# Designing a nanobody against an F5/8 type C domain

The target is an F5/8 type C domain-containing protein from Digenea, and the sequence used here may be just one domain of it. The site is mostly loops, with a few neighboring strand residues.

Target sequence: MVLEIDRTTVSSVLNRDIKQFGKAHLFDGNPETCWSSDSGSPQWIHISLKSPECINAIRIQFQGGFSGLDTTLEAWNDNEFVGRGKDAKATVELFPKDTNVLQTLPVSLSEPFLHYRIVFHSTTDFYGRVIVYQLSLQQS

The binder is a 113-residue nanobody, and it starts as: EVQLVESGGGVVQPGGSLRLSCVASRITFGLIQMAWYRQTPGNQRDWLATIDFFGRTKYADSVKGRFTVSRDNAKNTVYLQMNSLRPEDTALYYCRDNERMYWGQGTLVTVSS

This is the structural model for those sequences.
């Protein structure tokens, strides 16, 4: 039973070079390709699922030196963007390490959500950039 | 097109020191953040240290206190001073242009008794 993603959006792409650094590289299974954000804070990845699913972990691989630091996961079900998070929004903290190793970050959420957004409020890069080679949401 | 050439690798005894250099050529003017990584066979490149244009530095925990990154902007050169070397520091060492995401060719460091 694989999580079915409806849409992925990201905060930015380095130099707007979608071919080299775009969001498609988050899920392509290629350890040589990555999403690279532009400079500035915050940076984020928003995953909309085809149906609400409960997750218990995030698997993420950063480039060392470009890892999330102050990082949260936001979750909601409301499809209407205006007023997002008023009723169904949940927020949990994530504690990534600054390393190239694929990490499993535990997520303590009690219910399924349609939308998940990882927010990097700060990163280990001096200019706030984040680089991610792989990302997956692990079903409960 | 950026070219990065690392040098200064070699064979040293445990506890020894080496200084690596990375000369960058054909760099267009701008803020340039540079970094050092290393790689052992069959493994991904491990981040070691980062230095920005203004000389601010960050270090991986595994090398903090033993390695020092520095730069000479007039020479387009970054350095990695490696002290108190251990056999586990044996690796191919790369510099990286973190503005253009380009890798050098690497210089081999071997720490053996």
């Amino acid at each position: 039973m694989v999580l079915e993603i409806d849409r992925t959006t990201v905060s930015s792409v380095l130099n707007r070079d979608i071919k080299q650094f775009g969001k498609a590289h988050l899920f392509d299974g290629n350890p040589e390709t990555c999403w690279s954000s532009d400079s500035g804070s915050p940076q984020w990845i928003h995953i909309s699922l085809k149906s609400p699913e409960c997750i218990n972990a995030i698997r993420i691989q950063f480039q060392g030196g470009f890892s999330g630091l102050d990082t949260t996961l936001e979750a909601w079900n409301d499809n209407e963007f205006v007023g997002r998070g008023k009723d169904a929004k949940a927020t949990v903290e994530l504690f990534p390490k600054d390393t190239n190793v694929l990490q499993t970050l535990p997520v303590s959420l009690s219910e399924p959500f349609l939308h998940y957004r990882i927010v990097f409020h700060s990163t280990t890069d001096f200019y706030g950039r984040v680089i991610v080679y792989q990302l997956s949401l692990q079903q409960s | 097109e950026v070219q990065l050439v690392e040098s200064g690798g070699g064979v040293v005894q445990p506890g020894g020191s080496l200084r690596l250099s990375c000369v960058a050529s054909r760099i267009t003017f701008g803020l340039i953040q540079m970094a050092w990584y290393r790689q052992t066979p069959g493994n991904q490149r491990d981040w070691l240290a980062t230095i920005d244009f203004f000389g601010r530095t960050k270090y991986a925990d595994s090398v903090k206190g033993r390695f020092t990154v520095s730069r000479d902007n007039a020479k387009n050169t970054v350095y990695l001073q490696m002290n108190s070397l251990r056999p586990e520091d044996t690796a191919l060492y790369y510099c990286r242009d973190n503005e253009r995401m380009y890798w050098g060719q690497g210089t081999l460091v071997t720490v053996s008794s």

Residues are numbered sequentially along each chain, without an antibody numbering scheme. All the structures and binding outcomes here are computed, and none is measured.

In the starting model, the nanobody's CDR1 and CDR2 loops face the target's T124, D125 and F126. CDR3 meets the target's R129 and a hydrophobic patch of L14, F21, F66 and I131, while framework residues lie along the target's Q61, Q63 to G65, D98 and N100. Every edit is to the binder, and each design is built from and compared with the best design so far.

1. With Q33→F + T57→F + K58→H + R96→H, affinity is estimated to be lower than that of the starting design. The variant has no reliable placement, so only the old contacts can guide us. Binder Q33 hydrogen bonds to target D125, which phenylalanine cannot do, and binder K58 bonds to the target's T124 backbone, which a shorter histidine may not reach. Binder T57 and R96 only graze the target. The edits are dropped.

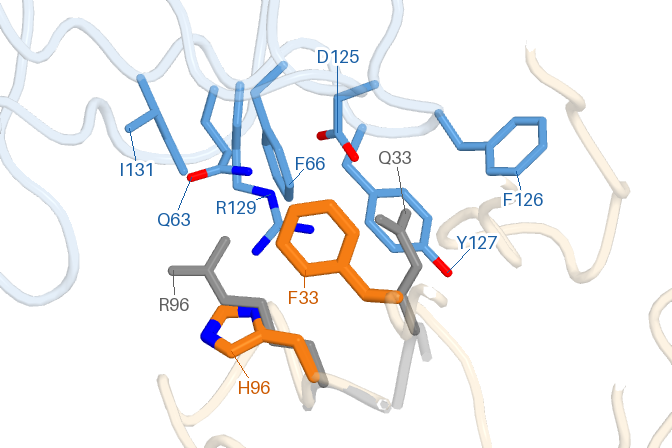
Q33→F and R96→H, overlaid on the earlier pose near target Q63, F66, D125 and F126, with old side chains in gray, new ones in orange and target residues in blue. In every panel, a dashed line is a polar contact in that particular model; the text follows the consensus of the predictions, so the two can differ.

2. For K58→R + M101→F, the predicted direction of binding is upward. In CDR2, R58 keeps the lysine's bond to the target's T124 backbone and its contact with F126, and adds side-chain packing with T124 and a salt bridge to target D98. Arginine's broad charged tip plausibly helps it serve several partners. In CDR3, F101 rests on target L14 and I131, whereas methionine also reached F21 and F66. Neither edit is tested alone, and both carry forward.

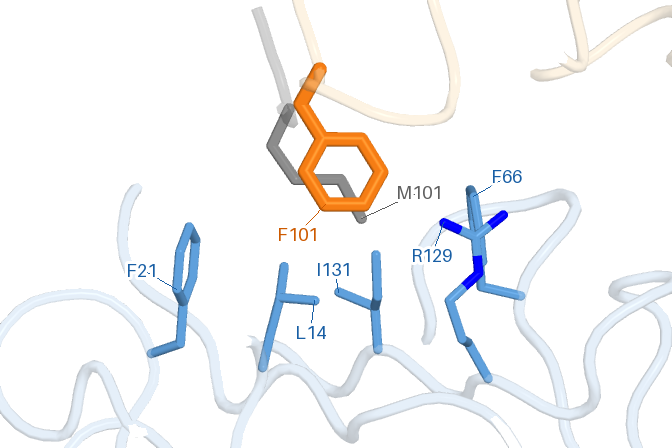
M101→F beside target L14, F21, F66, R129 and I131.

3. The F54→R + E99→D variant's predicted affinity increases. Binder position 54 has no lasting target contact either way. Binder E99, which began in a salt bridge with target R129, by now only brushes it and Y127. The shorter D99 lies against target Y127 and hydrogen bonds to it, suggesting a better fit for the same charge. Elsewhere, binder R96 gains a bond to target Q63, while binder Y37 loses its packing with Q63 and its bond to the G64 backbone. Both edits stay.

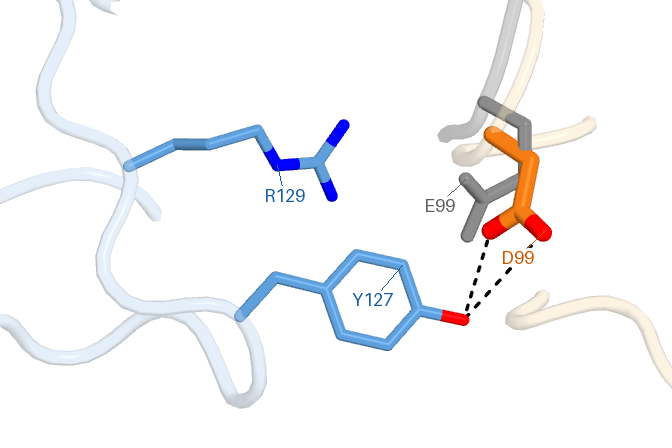
E99→D with target Y127 and R129.

4. Following T50→I + T57→F + R58→S + N98→F, the modelled complex shows greatly impaired binding and no dependable pose. Binder T50 and R58 had been touching target F126, and serine is probably too short to replace R58's bond to T124. A ring at binder position 98 might seem a good partner for target F66, but it could also crowd the backbone bond to target R129. None of the edits is kept.

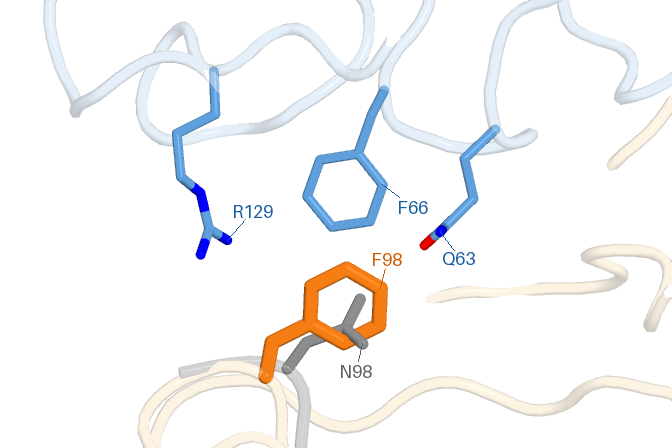
N98→F, overlaid on the earlier pose among target Q63, F66 and R129.

5. With I32→T + N98→Q, estimated affinity falls below that of the best design so far. Binder position 32 has no steady contact before or after, and Q98 repeats the asparagine's contact with target F66 and backbone bond to R129. The differences lie elsewhere: binder Y37 regains its bond to the target's G64 backbone, but binder D99 lets go of target Y127. That loss may matter, though it cannot be traced to either edit. The pair is set aside.

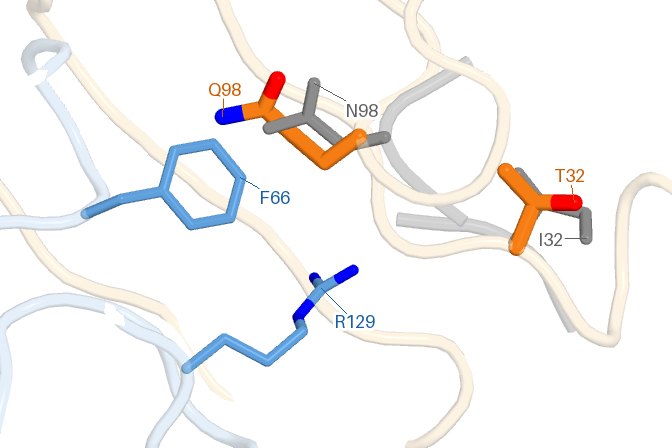
N98→Q and I32→T, shown with target F66 and R129.

6. For T50→L + R56→I + D99→I + F101→I, predicted binding goes sharply downward, and the binder cannot be placed with confidence. Binder T50 and R56 had flanked target F126, and F101 was covering target L14, F66 and I131. Isoleucine offers less surface there, and at position 99 it cannot hydrogen bond to target Y127. Hydrophobic character alone seems insufficient, and design 3 remains the base.

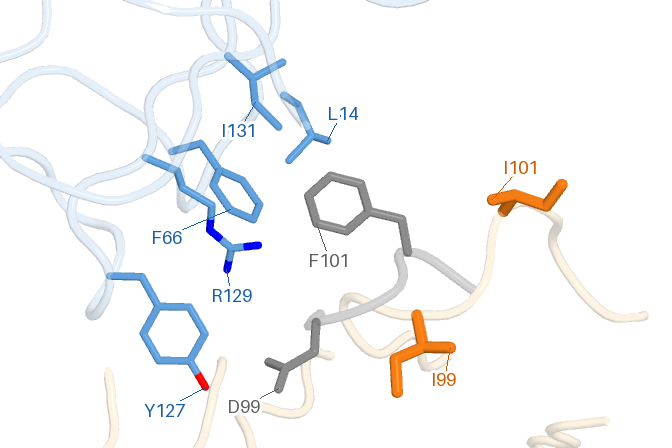
F101→I and D99→I, overlaid on the earlier pose with target L14, F66, Y127, R129 and I131.

7. The L31→F + D52→F + F53→P + N98→Q variant's computed affinity increases. Binder F52 keeps the aspartate's contact with target F126, now ring against ring. P53 also settles against F126, where the old phenylalanine only skimmed target Y127. Binder Q33 gains contact with F126 and a bond to its backbone, while binder T50 and R56 lose touch with it. This reorganized grip is a plausible source of the gain.

Binder F31, like the leucine, hardly reaches Y127, and binder Y37 swaps its bond to target Q63 for one to the G64 backbone. Q98 keeps the asparagine's contacts, and its presence in design 5 too shows that it does not decide the outcome alone. All four edits carry forward.

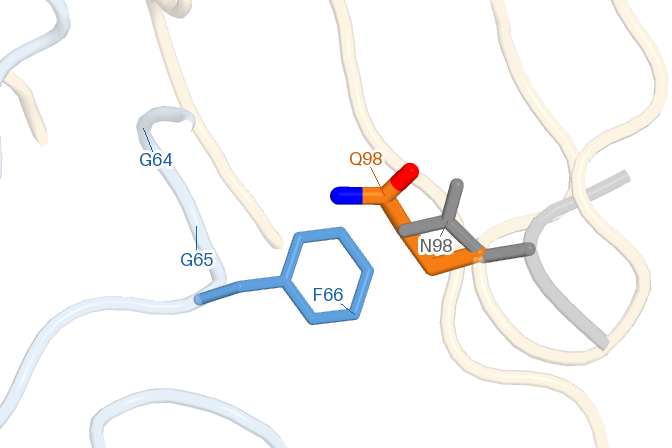
N98→Q next to target G64, G65 and F66.

8. Following Q33→E + P53→V, the complex is predicted to bind much more weakly, with no settled pose. Binder Q33 had bonded to target D125 and the F126 backbone. Glutamate loses the amide's hydrogen bond donor and brings negative charge near D125, a likely mismatch. Valine also removes the proline's constraint on CDR2 beside target F126. Both edits are discarded.

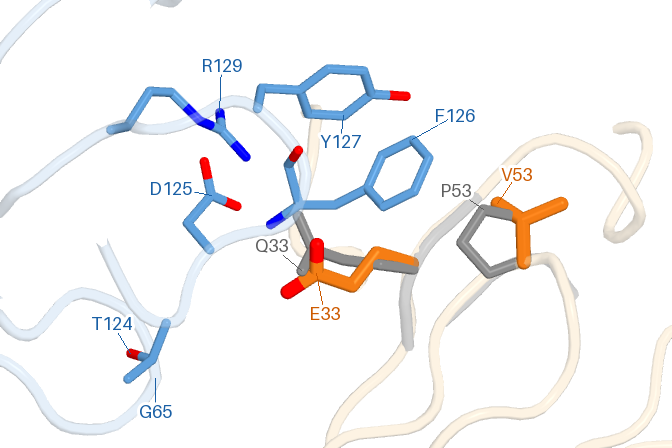
Q33→E and P53→V, overlaid on the earlier pose near target T124, D125, F126 and Y127.

9. With P53→I + D99→E, affinity is estimated to be far below that of the best design so far, and the placement is uncertain. The longer glutamate may disturb the bond that binder D99 makes to target Y127. Earlier designs did dock with E99, however, so losing P53 beside target F126 is also a suspect. Neither edit stays.

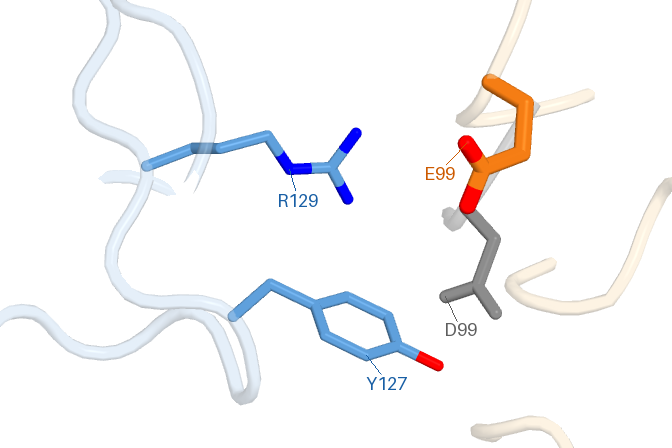
D99→E with target Y127 and R129.

10. For Q33→R + P53→W + R96→K + F101→E, the predicted change in binding is steeply downward, leaving no trustworthy pose. Arginine could in principle pair with target D125, but it and tryptophan add bulk around target F126. Lysine may miss binder R96's bond to target Q63, and glutamate puts a charge where binder F101 met the hydrophobic patch. The set is dropped.

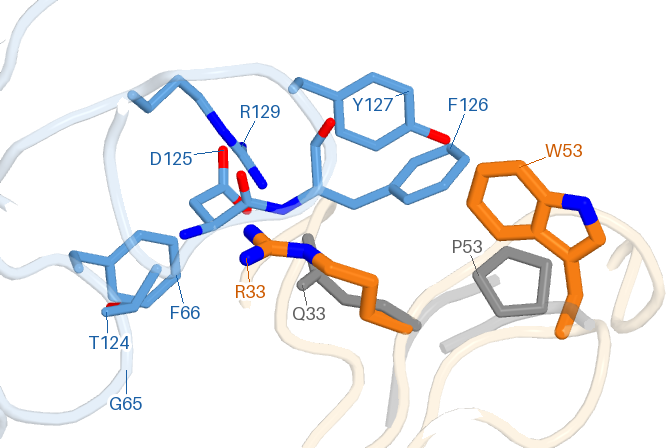
Q33→R and P53→W, overlaid on the earlier pose around target D125, F126 and Y127.

11. The P53→Y + R58→F variant's expected affinity decreases greatly, and its position on the target is unresolved. By this stage binder R58 simply lies against target T124, and a rigid ring may fit there less well than a flexible chain. Tyrosine replaces the compact proline next to target F126, perhaps reshaping the loop. Design 7 remains the base.

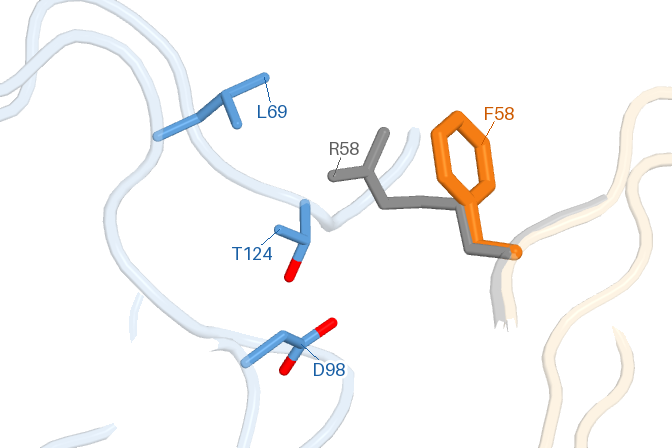
R58→F, overlaid on the earlier pose with target L69, D98 and T124.

12. Following F31→Y + P53→A + R58→I + D99→Q, modelled binding is badly impaired, again without a credible pose. Binder F31 had little contact to lose, but the other edits alter the partners of target F126, T124 and Y127 at once. Alanine is small, so excess bulk at position 53 cannot explain every setback involving it. Nothing carries forward.

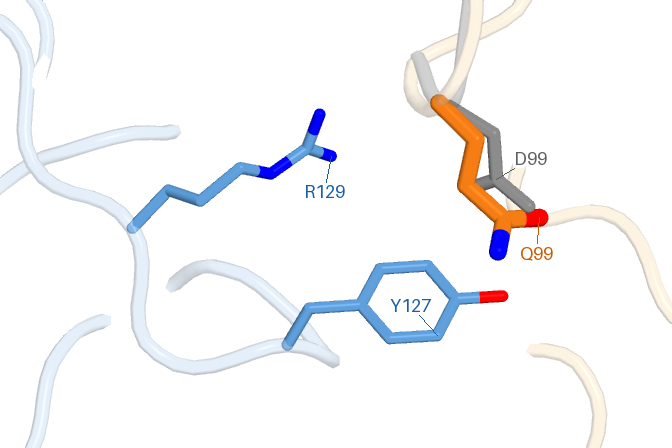
D99→Q, overlaid on the earlier pose beside target Y127 and R129.

13. With R58→Y + F101→D, estimated affinity is far lower than that of the best design so far, and no clear docking emerges. Tyrosine puts another ring where binder R58 touched target T124. Aspartate replaces the ring covering target L14, F66 and I131, where burying a charge is probably costly. The edits are left behind.

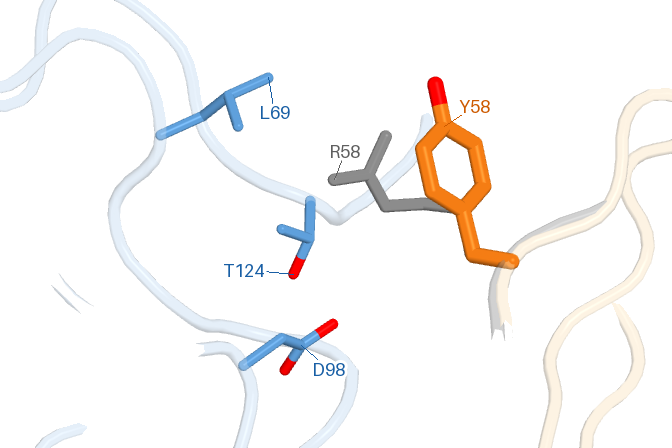
R58→Y, overlaid on the earlier pose with target L69, D98 and T124.

14. For R58→N + R96→M + Q98→M + D99→M, predicted binding moves strongly downward. This variant does have a readable pose. Binder N58 trades contact with target T124 for a hydrogen bond to target D98. Binder M98 touches target G65 as well as F66, and binder Y37 gains contact with Q63. The backbone bonds to target R129 survive, but binder M96 loses the bond to Q63, and M99 touches Y127 without bonding to it. The added packing apparently cannot make up for these losses, and the edits are not kept.

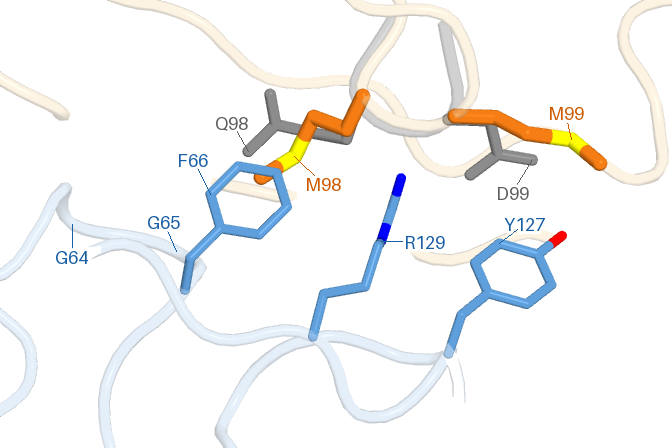
Q98→M and D99→M with target G64, G65, F66, Y127 and R129.

15. The Q33→R + F52→D + R58→K + D99→T variant's predicted affinity decreases sharply, with no convincing placement. D52 and K58 are the binder's starting residues, so both can be tolerated in another context. Here they arrive with changes to binder Q33 and D99, which had bonded to target D125, F126 and Y127. The cause cannot be singled out, and the set is dropped.

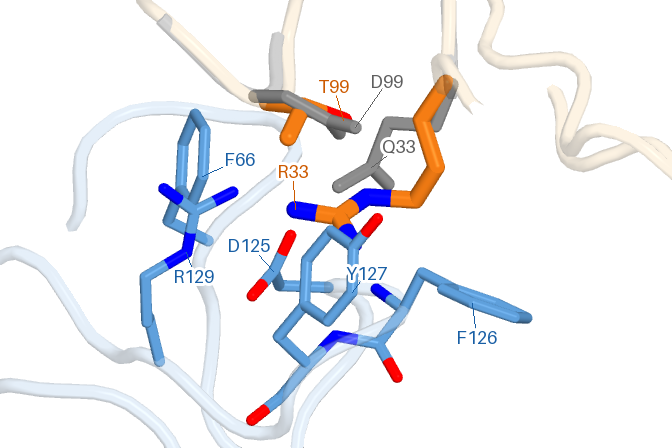
Q33→R and D99→T, overlaid on the earlier pose near target D125, F126, Y127 and R129.

The best overall is design 7, which carries L31→F + D52→F + F53→P + F54→R + K58→R + N98→Q + E99→D + M101→F. It is predicted to bind far better than the start, with moderate confidence in the modelled interface.

Final sequence: EVQLVESGGGVVQPGGSLRLSCVASRITFGFIQMAWYRQTPGNQRDWLATIFPRGRTRYADSVKGRFTVSRDNAKNTVYLQMNSLRPEDTALYYCRDQDRFYWGQGTLVTVSS

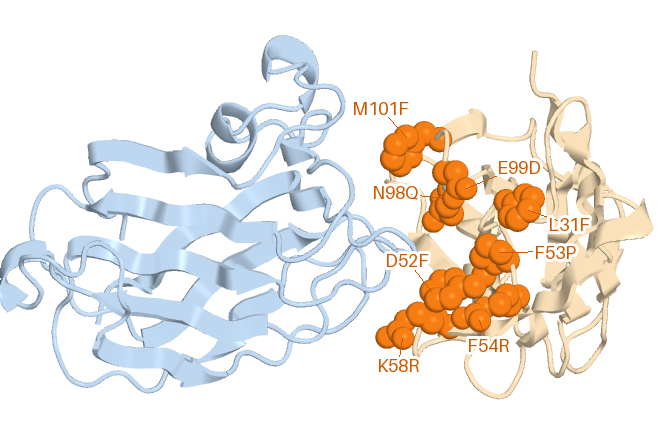
The whole final complex, with the target in pale blue, the binder in pale orange and side chains that differ from the start as orange spheres.

So what does this target want? Since edits always came in groups, the preferences for single positions are inferences. Around target F126, the predictions favor an aromatic ring at binder position 52, proline at 53 and a neutral glutamine at 33 that also bonds to target D125. They favor arginine at 58, against target T124.

In CDR3, they favor arginine at 96 for target Q63, an amide side chain at 98 against F66, a short aspartate at 99 for Y127, and phenylalanine at 101 over L14, F66 and I131. The backbones of 98 and 99 bond to target R129. The binder's unedited framework completes the interface: Y37 meets target G64, Q44 meets P31 and Q61, R45 meets N100, and W47 lies across G64, G65 and D98.

The predictions disfavor replacing P53 once it is in place, charge at 33 or 101, rings at 58, and trading the hydrogen bonds at 96 and 99 for hydrophobic bulk.